A tyrosine on a helix, with a methionine, a valine and a leucine for neighbors, marks the site where this nanobody meets its target, a PapB/FocB family regulator of fimbrial expression from Escherichia. Several acidic side chains lie around this greasy patch. All structures and binding effects here are computed predictions, and none is an experimental finding.

The target sequence: MKYVIMPGEVKDNLFEGIINISSIRSEKVIMSLYDYFVLGFTRNEICSKNGINPGYLSIKIREFHDLYKKIHTIFPVNK

The starting nanobody, 124 residues long: QVQLVESGGGLVQPGGSLRLSCAASGFTFNYYLMNWVRQPPGKGLEWVSAISHSFGFTYYADSVEGRFTIIRDNDKKMVYLQMTSLKTEDTAVYYCARVETPTGNSRTEHAEPEGQGTQVTVSS

The two are predicted to dock like this:
């Protein structure tokens, strides 16, 4: 199993689980991350649609991705 | 066996309202982003709306935003489309559809109908 996430490759219920253990609480940020990781929208589309700052979005994408990697290091999944 | 059963369509005048229903069975409803798509007469499928399981995020095509509301009931495995301010352009067969696992191109516009649909006709 790869620990690198491509956009649109995170399932809905896994996304929810990662957000719930994170410190991320802003609805705009959560929606932007859902659009990116679950639905596969590009960063440009997300910024245009949701009005989120591109640099801030990139920071939050990295925060989510780092949590994903830590979880999969501690609790390896069967695929 | 996957089943999506649409209902609630009918004949309405412009400016009218309808509420469409979709009953889902045969799959793990909570794993799917649920969608409404429509097929206008003589045209291909057109994406209308989507609702996520987690956080209940809603998405709308530009042509329906502000007029349509998608609602999801995970306990009853139901999806609804509340339509208001209907226009003749909204005339179509409406289908609900699911998206199992997103890919780069599996966004809401690639949801495929699995049911028979429900006819909405908006006419004077």
């Amino acid at each position: 199993m790869k620990y690198v996430i491509m956009p649109g490759e995170v399932k809905d219920n896994l996304f929810e689980g990662i957000i719930n253990i994170s410190s991320i609480r802003s609805e705009k940020v959560i929606m932007s991350l859902y659009d990116y990781f679950v639905l596969g929208f590009t960063r440009n589309e997300i910024c245009s649609k949701n009005g989120i700052n591109p640099g801030y979005l990139s920071i939050k994408i990295r925060e989510f991705h780092d949590l994903y990697k830590k979880i999969h290091t501690i609790f390896p999944v069967n695929k | 066996q996957v089943q999506l059963v649409e209902s609630g369509g009918g004949l309405v005048q412009p400016g009218g309202s309808l509420r469409l229903s979709c009953a889902a069975s045969g799959f793990t409803f909570n794993y799917y982003l649920m969608n409404w798509v429509r097929q206008p007469p003589g045209k291909g499928l057109e994406w209308v709306s989507a609702i996520s399981h987690s956080f209940g995020f809603t998405y709308y095509a530009d042509s329906v935003e502000g007029r349509f509301t998608i609602i999801r009931d995970n306990d009853k495995k139901m999806v609804y489309l509340q339509m208001t301010s209907l226009k003749t352009e909204d005339t179509a067969v409406y289908y609900c559809a699911r998206v199992e696992t997103p890919t780069g191109n599996s966004r809401t516009e690639h949801a495929e109908p699995e049911g028979q649909g429900t006819q909405v006709t908006v006419s004077s």

Numbering is sequential along each chain and follows no antibody scheme, and that tyrosine is the target's Tyr34. Mutations are always in the binder, and the residues they touch belong to the target. Each candidate is built on the best design so far, the baseline, and compared with it.

## Candidate 1: Leu33, Phe57, Pro102

Leu33→Val/Phe57→Gly/Pro102→Phe changes three nonpolar contacts. Leu33 rests on the target's Tyr34 and Leu39, Phe57 on Ile30, Met31 and Tyr34, and Pro102 on Leu39. After these mutations, predicted affinity is far lower, and no reliable bound arrangement emerges. Removing a whole ring and shortening the leucine probably uncovers the greasy patch, though the bulk added at 102 could also interfere.

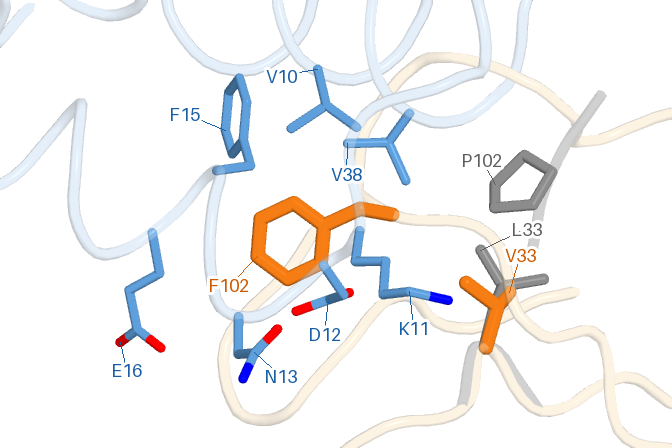
Pro102→Phe and Leu33→Val laid onto the baseline pose, with old side chains gray, new ones orange, and target residues, including Lys11, Asp12 and Val38, blue. These views use one predicted model apiece and draw its polar contacts as dashes; some don't hold up in repeat predictions, and the text doesn't count them.

## Candidate 2: Ser52, Phe55, Arg107

Next comes Ser52→Phe/Phe55→Asn/Arg107→Lys. Ser52 sits against the target's Tyr34, while Phe55 lies among Phe15, Glu16, Ile19 and Ile30. Arg107 touches Leu39 and Phe41 and forms a salt bridge with Glu45. Once these mutations are introduced, the modelled interaction weakens sharply, leaving the binder's placement uncertain. Lysine keeps the positive charge, so crowding at 52 and the lost hydrophobic ring at 55 are the likelier causes.

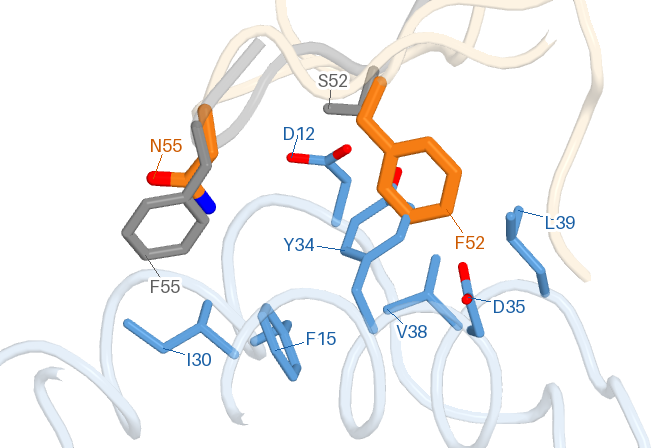
Phe55→Asn and Ser52→Phe laid onto the baseline pose, near target Phe15, Ile30 and Tyr34.

## Candidate 3: Thr108

Thr108→Tyr enlarges a residue that has no consistent contact with the target. It makes predicted binding stronger and joins the baseline. The new ring lies against the target's Leu39 and Phe41, apparently covering nonpolar surface that threonine is too short to reach.

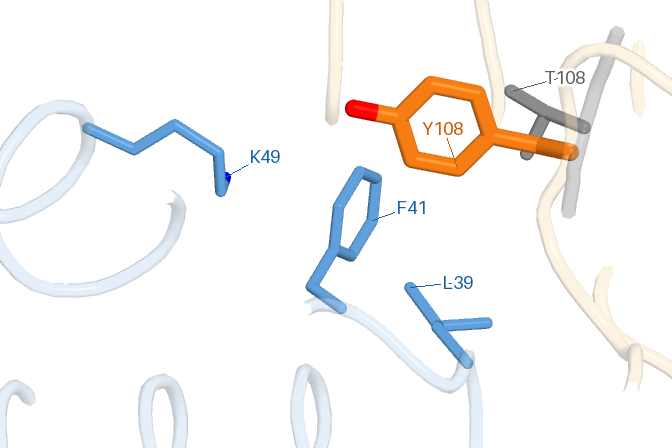
Thr108→Tyr with target Leu39, Phe41 and Lys49.

## Candidate 4: Leu33, His53, Ser106

The mutations are Leu33→Met/His53→Asn/Ser106→Ile. Leu33 touches the target's Tyr34 and Leu39, His53 hydrogen-bonds to Asp12 through both backbone and side chain, and Ser106 bonds to the backbone of Val38. With this set, binding drops, per the model.

Met33 keeps the same partners, Asn53 loses the side-chain bond, and Ile106 lies against Leu39, bonding backbone to backbone. Elsewhere, the binder's Ser54 trades its backbone bond to Asp12 for a bond to Glu16, its Tyr59 leaves Met31, and its Tyr108 leaves Phe41. These scattered losses may outweigh the gains.

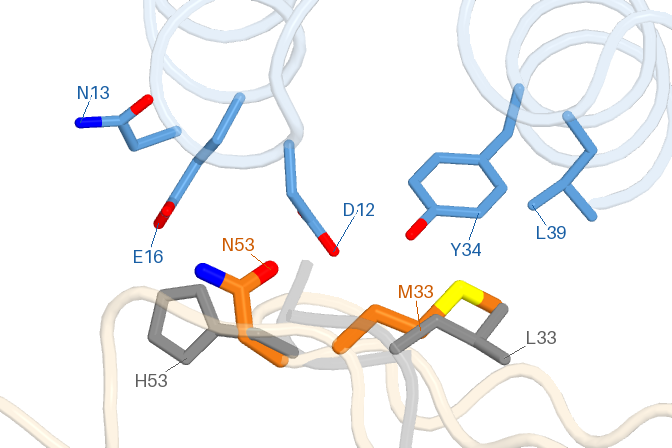
His53→Asn and Leu33→Met with target Asp12, Tyr34 and Leu39.

## Candidate 5: Phe57, Tyr59, Gly104, Arg107

This candidate carries Phe57→Glu/Tyr59→Phe/Gly104→Gln/Arg107→Leu. Phe57 covers the target's Ile30, Met31 and Tyr34, and Tyr59 touches Met31 and Leu39 while hydrogen-bonding to Asp35. Gly104 grazes the loop around Gly8, and Arg107 engages Leu39, Phe41 and Glu45.

In this mutant, predicted binding is greatly diminished, with no dependable pose. The set puts a charge on greasy surface and removes the groups that pair with Asp35 and Glu45, any of which could be costly.

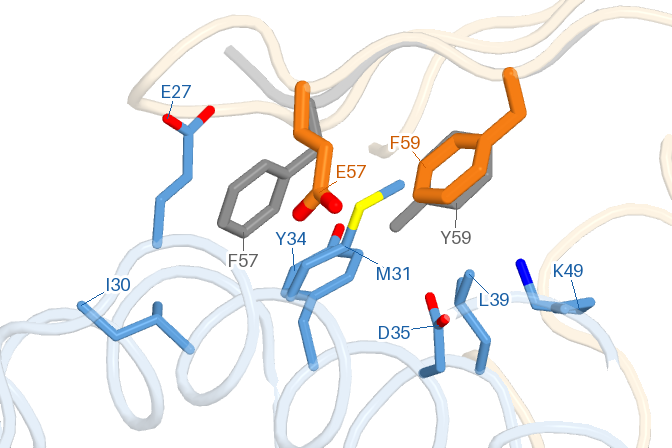
Phe57→Glu and Tyr59→Phe laid onto the baseline pose, near target Ile30, Met31, Tyr34 and Asp35.

## Candidate 6: His53, Thr101, Ser106

His53→Val/Thr101→Val/Ser106→Ala replaces three polar side chains. His53 bonds to the target's Asp12, Thr101 touches Lys11, and Ser106 bonds to the Val38 backbone. The combination appears beneficial to predicted binding, and all three mutations are carried forward.

Val53 rests on Asp12, Val101 meets Asp12 and Val38, and Ala106 has no lasting contact. The binder's Pro102 gains Glu9 and Val10 and its Ser54 bonds to Glu16, although its Tyr31 loses Asn13 and its Leu33 loses Tyr34. A closer fit around binder positions 101 and 102 may explain the gain, but no single mutation can be credited.

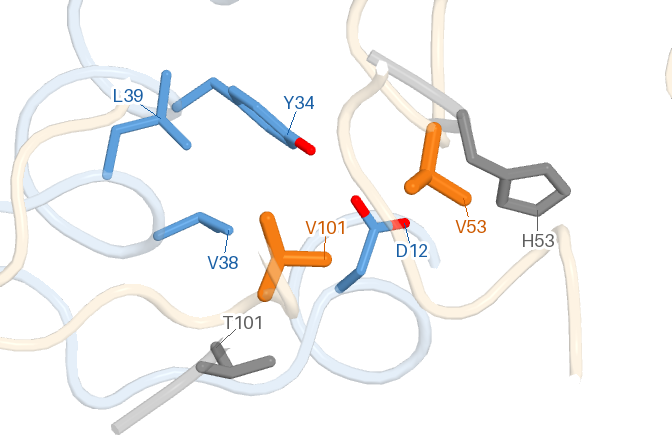
Thr101→Val and His53→Val, with the old binder laid onto the new pose, near target Asp12, Tyr34 and Val38.

## Candidate 7: Ser52, Phe55, Tyr59, Gly104

Here the set is Ser52→Gly/Phe55→Tyr/Tyr59→His/Gly104→Ala. Ser52 touches the target's Tyr34, Phe55 the patch around Phe15 and Ile19, and Tyr59 the one around Asp35. Gly104 shares a backbone hydrogen bond with Gly8. After the changes, computed affinity is much lower and the pose is unresolved. A hydroxyl at 55 may be unwelcome among nonpolar neighbors, and histidine at 59 may fall short of Asp35.

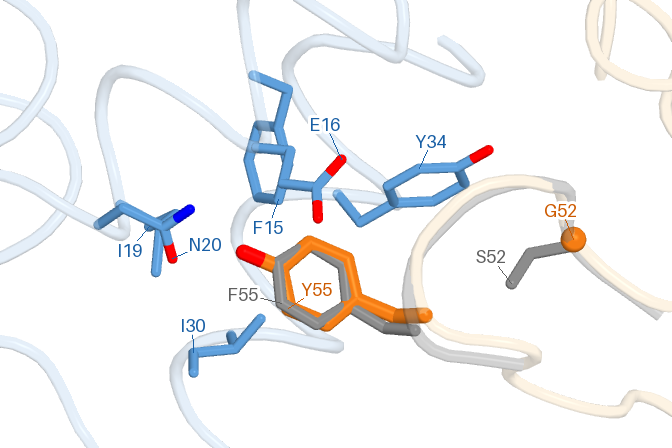
Phe55→Tyr and Ser52→Gly with target Phe15, Ile19, Ile30 and Tyr34.

## Candidate 8: Ser54, Phe55, Gly104

Ser54→Pro/Phe55→Trp/Gly104→Val alters the serine bonded to the target's Asp12 and Glu16, the ring beside Phe15 and Ile19, and the glycine paired with Gly8. Once it is introduced, the predicted interaction weakens greatly, and no clear pose remains. Proline has neither a backbone NH nor a hydroxyl, so it probably dismantles the serine's bonds. Tryptophan may also be too large for its place.

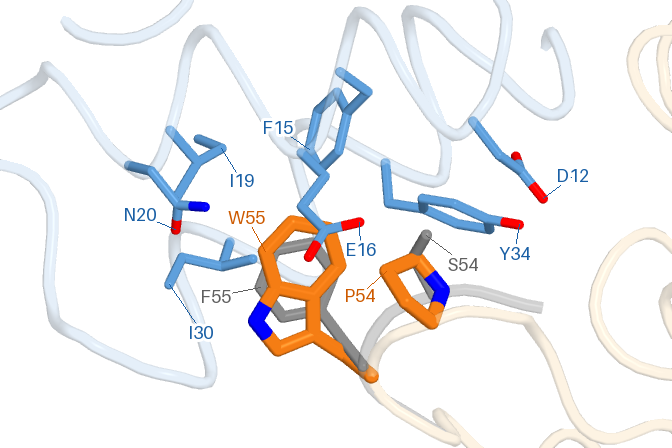
Phe55→Trp and Ser54→Pro with target Asp12, Phe15, Glu16 and Ile19.

## Candidate 9: Ser52

Ser52→Asn changes only the small residue against the target's Tyr34. It makes modelled binding far weaker. Asn52 still touches Tyr34, but the binder's Phe57 no longer does. That is little visible change for so large an effect, though it suggests that extra bulk here disturbs the packing around the tyrosine.

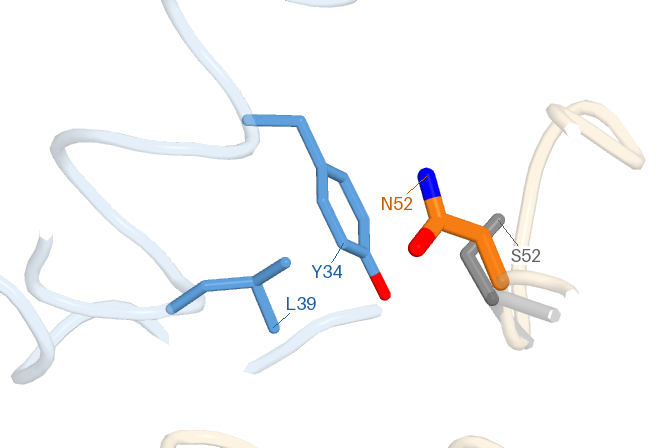
Ser52→Asn with target Tyr34 and Leu39.

## Candidate 10: Phe57, Tyr59, Pro102, Tyr108

Phe57→Trp/Tyr59→Lys/Pro102→Phe/Tyr108→Glu spans the interface. Phe57 and Tyr59 lie along the target helix bearing Met31, Pro102 touches Glu9 through Lys11 and Val38, and Tyr108 covers Leu39 and Phe41. With these mutations, binding drops steeply, per the model, and the new contacts cannot be trusted. Two aromatic contacts become charged while two other residues grow, which plausibly spoils both chemistry and shape.

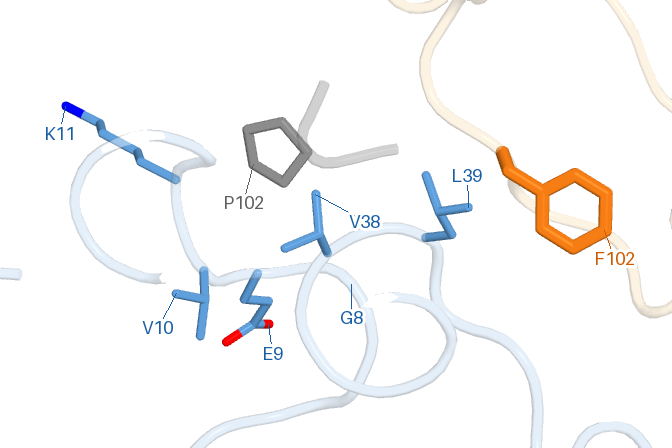
Pro102→Phe laid onto the baseline pose, near target Glu9, Val10, Lys11 and Val38.

## Candidate 11: Ser52, Ser54, Thr103, Glu109

The mutations are Ser52→Thr/Ser54→Asp/Thr103→Ser/Glu109→Asp. Ser52 touches the target's Tyr34, Ser54 bonds to Asp12 and Glu16, Thr103 bonds to the backbone of Val38 and Leu39, and Glu109 only brushes Phe41. The mutant's expected binding is severely diminished, with no settled pose. Asp54 is a natural suspect, because it would place a negative charge beside two target carboxylates, but the others may contribute.

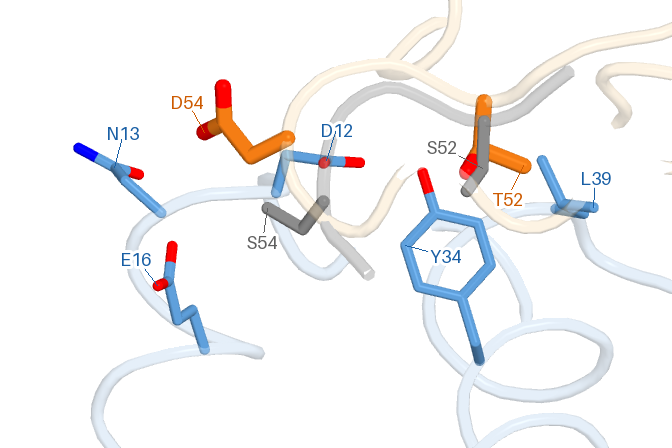
Ser54→Asp and Ser52→Thr with target Asp12, Glu16 and Tyr34.

## Candidate 12: Thr103

Thr103→Gly strips the side chain from a residue that leans on the target's Leu39 and hydrogen-bonds to the backbone of Val38 and Leu39. The mutation appears detrimental to predicted binding. Gly103 merely skims Gly8, and even the backbone-to-backbone bond with Val38 disappears. Threonine therefore seems both to make contacts and to hold its loop in position.

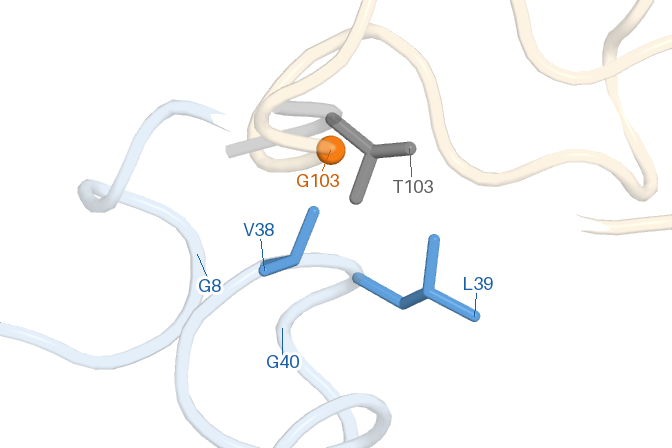
Thr103→Gly with target Gly8, Val38 and Leu39.

## Candidate 13: Val53

Val53→His restores the starting residue where valine rests on the target's Asp12. After the mutation, predicted affinity is about the same, and the baseline keeps valine. His53 now hardly reaches Asp12, and the binder's Ser54 stops packing against Glu16. The tie suggests that candidate 6 owes little to its change at 53.

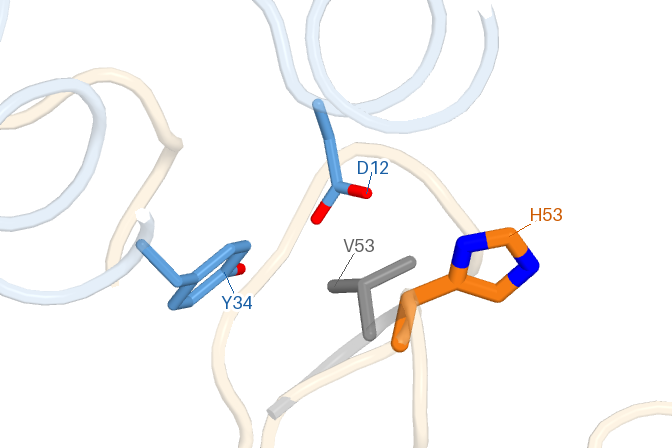
Val53→His with target Asp12 and Tyr34.

## Candidate 14: Val53, Phe57, Val101, Pro102

This set is Val53→Phe/Phe57→Ile/Val101→Thr/Pro102→Gly. Both valines touch the target's Asp12, and Val101 also meets Val38. Phe57 covers Ile30, Met31 and Tyr34, while Pro102 lies on Glu9 through Lys11 and Val38. Once the set is introduced, the computed interaction strengthens, and all four mutations enter the baseline.

Phe53 spreads over Asp12 and Asn13 and bonds to Asp12 through its own backbone. Ile57 keeps the old ring's partners, and Thr101 adds Lys11 and a bond to the Asp12 backbone, while Gly102 makes only glancing contact. The binder's Tyr31 gains Lys11 and Asn13, its Ser54 exchanges a bond to the Glu16 side chain for one to the Asp12 backbone, and its Thr103 loses its bonds to Val38. A better fit around Asp12 plausibly pays for the losses, with the credit belonging to the whole set.

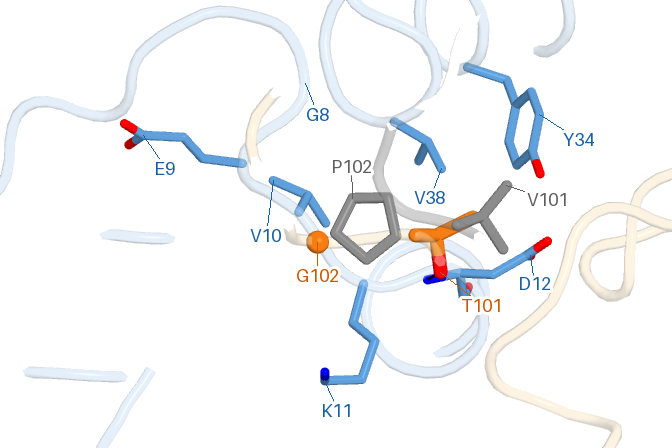
Val101→Thr and Pro102→Gly with target Glu9, Lys11, Asp12 and Val38.

## Candidate 15: Ser54, Gly102, Arg107

Next is Ser54→Asp/Gly102→Asp/Arg107→Ala. Ser54 bonds to the target's Asp12 and the Glu16 backbone, Gly102 hovers by the loop containing Glu9, and Arg107 lies on Gly40 and Phe41 while pairing with Glu45. With these changes, binding falls sharply in the model, which finds no convincing pose. Adding two acids and removing a positive charge likely sets up repulsion from this acidic site.

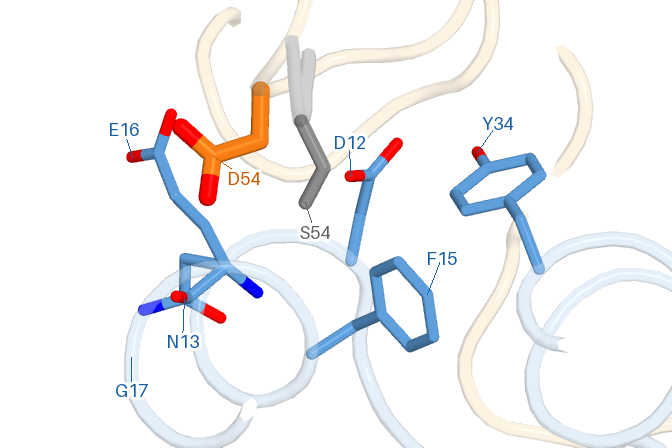
Ser54→Asp laid onto the baseline pose, near target Asp12, Phe15 and Glu16.

## Candidate 16: Ser52, Phe53, Ser54, Gly104

Ser52→Leu/Phe53→His/Ser54→Asn/Gly104→Met rewrites three neighbors that together touch the target's Asp12, Asn13, Phe15, Glu16 and Tyr34, plus the glycine bonded to Gly8. It makes predicted binding much weaker.

His53 and Asn54 both bond to Glu16 and let go of Asp12. Leu52 still meets Tyr34, and Met104 keeps the Gly8 bond while adding Met6 and Glu9. The binder's Tyr31, Leu33 and Ile57 lose Lys11, Leu39 and Tyr34, respectively. Larger residues at 52 and 54 may push their loop out of place.

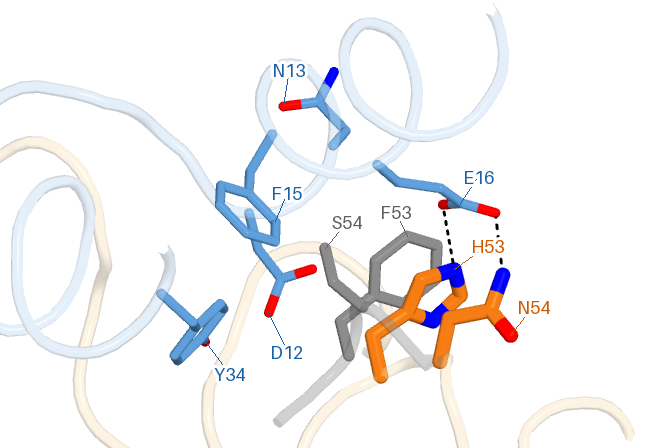
Ser54→Asn and Phe53→His with target Asp12, Asn13 and Glu16.

## Candidate 17: Tyr31, Phe53, Ile57, Thr101

Tyr31→Asp/Phe53→Val/Ile57→Phe/Thr101→Val replaces a ring lying on the target's Lys11 and Asn13. It also reverses part of candidate 14, where Phe53 and Thr101 bond to Asp12 and Ile57 covers Ile30, Met31 and Tyr34. In this mutant, modelled binding is diminished.

Asp31 finds no regular partner, both valines lack the bonds to Asp12, and Phe57 keeps the same neighbors. The binder's Ser54 loses Phe15 and its bonds to the target backbone. New bonds form to Glu16, Val38 and Gly8, but they seem not to offset the looser fit around Asp12.

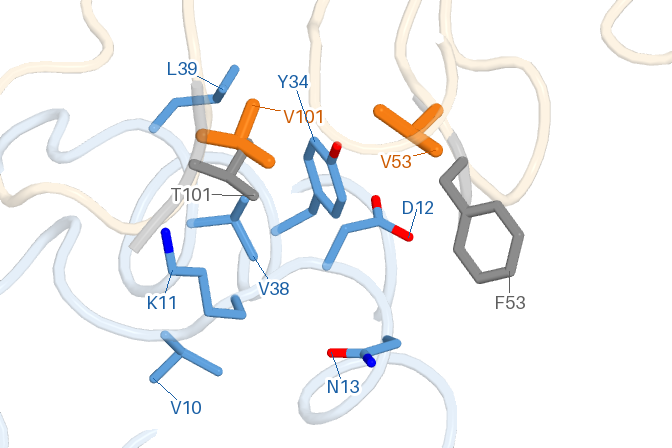
Thr101→Val and Phe53→Val with target Lys11, Asp12, Asn13 and Val38.

## Candidate 18: Tyr31, Ser54, Ala106

Tyr31→Pro/Ser54→Val/Ala106→Pro changes the ring on the target's Lys11 and Asn13, the serine bonded to Asp12 and Glu16, and an alanine touching Leu39. It appears highly detrimental to predicted binding. Pro31 scarcely reaches the target, and Val54 retains only its own backbone's bond to Asp12, along with some packing. Pro106 adds Gly8, while the binder's Phe53 loses Asn13 and its Tyr59 loses Tyr34. The missing hydroxyl at 54 and ring at 31 are both plausible causes.

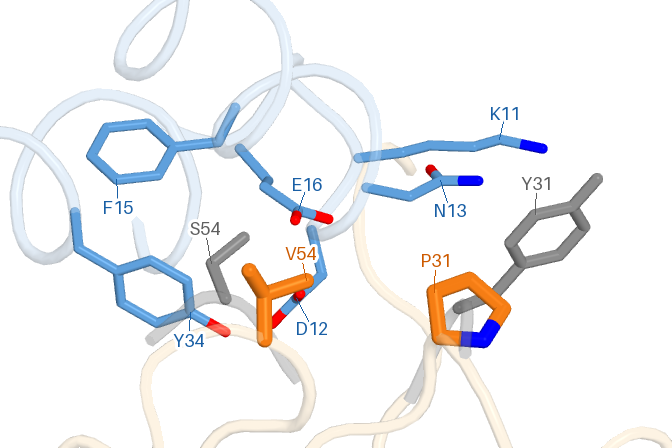
Ser54→Val and Tyr31→Pro with target Lys11, Asp12, Asn13 and Glu16.

## Candidate 19: Ser52

Ser52→Thr adds one methyl group beside the target's Tyr34. After this mutation, predicted affinity is lower. Thr52 keeps the contact, but the binder's Leu33, Phe53 and Ser54 lose Leu39, Asn13 and Phe15, respectively. As with asparagine, the losses appear at other residues, suggesting a space too tight for more than serine.

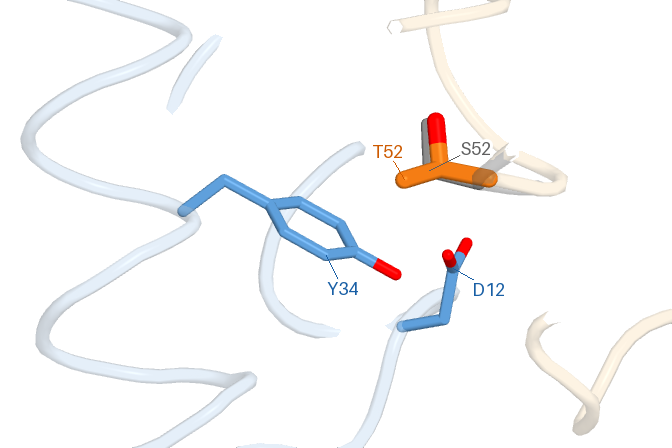
Ser52→Thr with target Asp12 and Tyr34.

## What this target wants

The best design is candidate 14, predicted to bind far better than the start, with a confidently modelled interface. Its net mutations are His53→Phe/Phe57→Ile/Pro102→Gly/Ser106→Ala/Thr108→Tyr, since position 101 returns to threonine.

Its sequence: QVQLVESGGGLVQPGGSLRLSCAASGFTFNYYLMNWVRQPPGKGLEWVSAISFSFGITYYADSVEGRFTIIRDNDKKMVYLQMTSLKTEDTAVYYCARVETGTGNARYEHAEPEGQGTQVTVSS

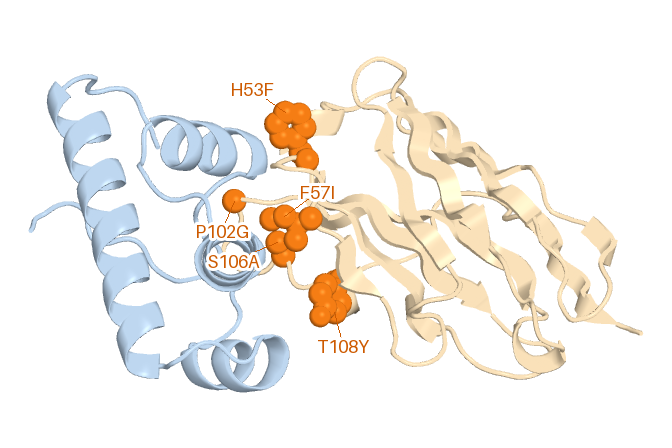
The whole final complex, with the target pale blue, the binder pale orange, and side chains that differ from the start as orange spheres.

The predictions favor nonpolar cover for the target's greasy surface. The binder supplies Phe55 against Phe15, Ile19 and Ile30, isoleucine or phenylalanine at 57 against Met31 and Tyr34, and Leu33 against Leu39. Its Tyr59 adds packing and a bond to Asp35. Tyrosine at 108, over Leu39 and Phe41, is the one gain traced to a single mutation.

They also favor small, precisely placed polar residues in the binder: serine at 52 against Tyr34, serine at 54 bonding to Asp12 and Glu16, and threonine over glycine at 103. The binder's Tyr31, Phe53 and Thr101 fit around the target's Lys11 through Asn13, its Gly104 pairs with Gly8, and its Arg107 answers the charge of Glu45. Support for those five, as for 33, 54, 55, 57 and 59, comes from contacts and combined mutations, so it is less direct.

What the predictions most clearly discourage is extra bulk at binder position 52. Removing the side chain at 103 also costs predicted binding, as do combinations that replace Ser54 or Phe55, put charges on the greasy patch, or bring acids toward an already acidic site.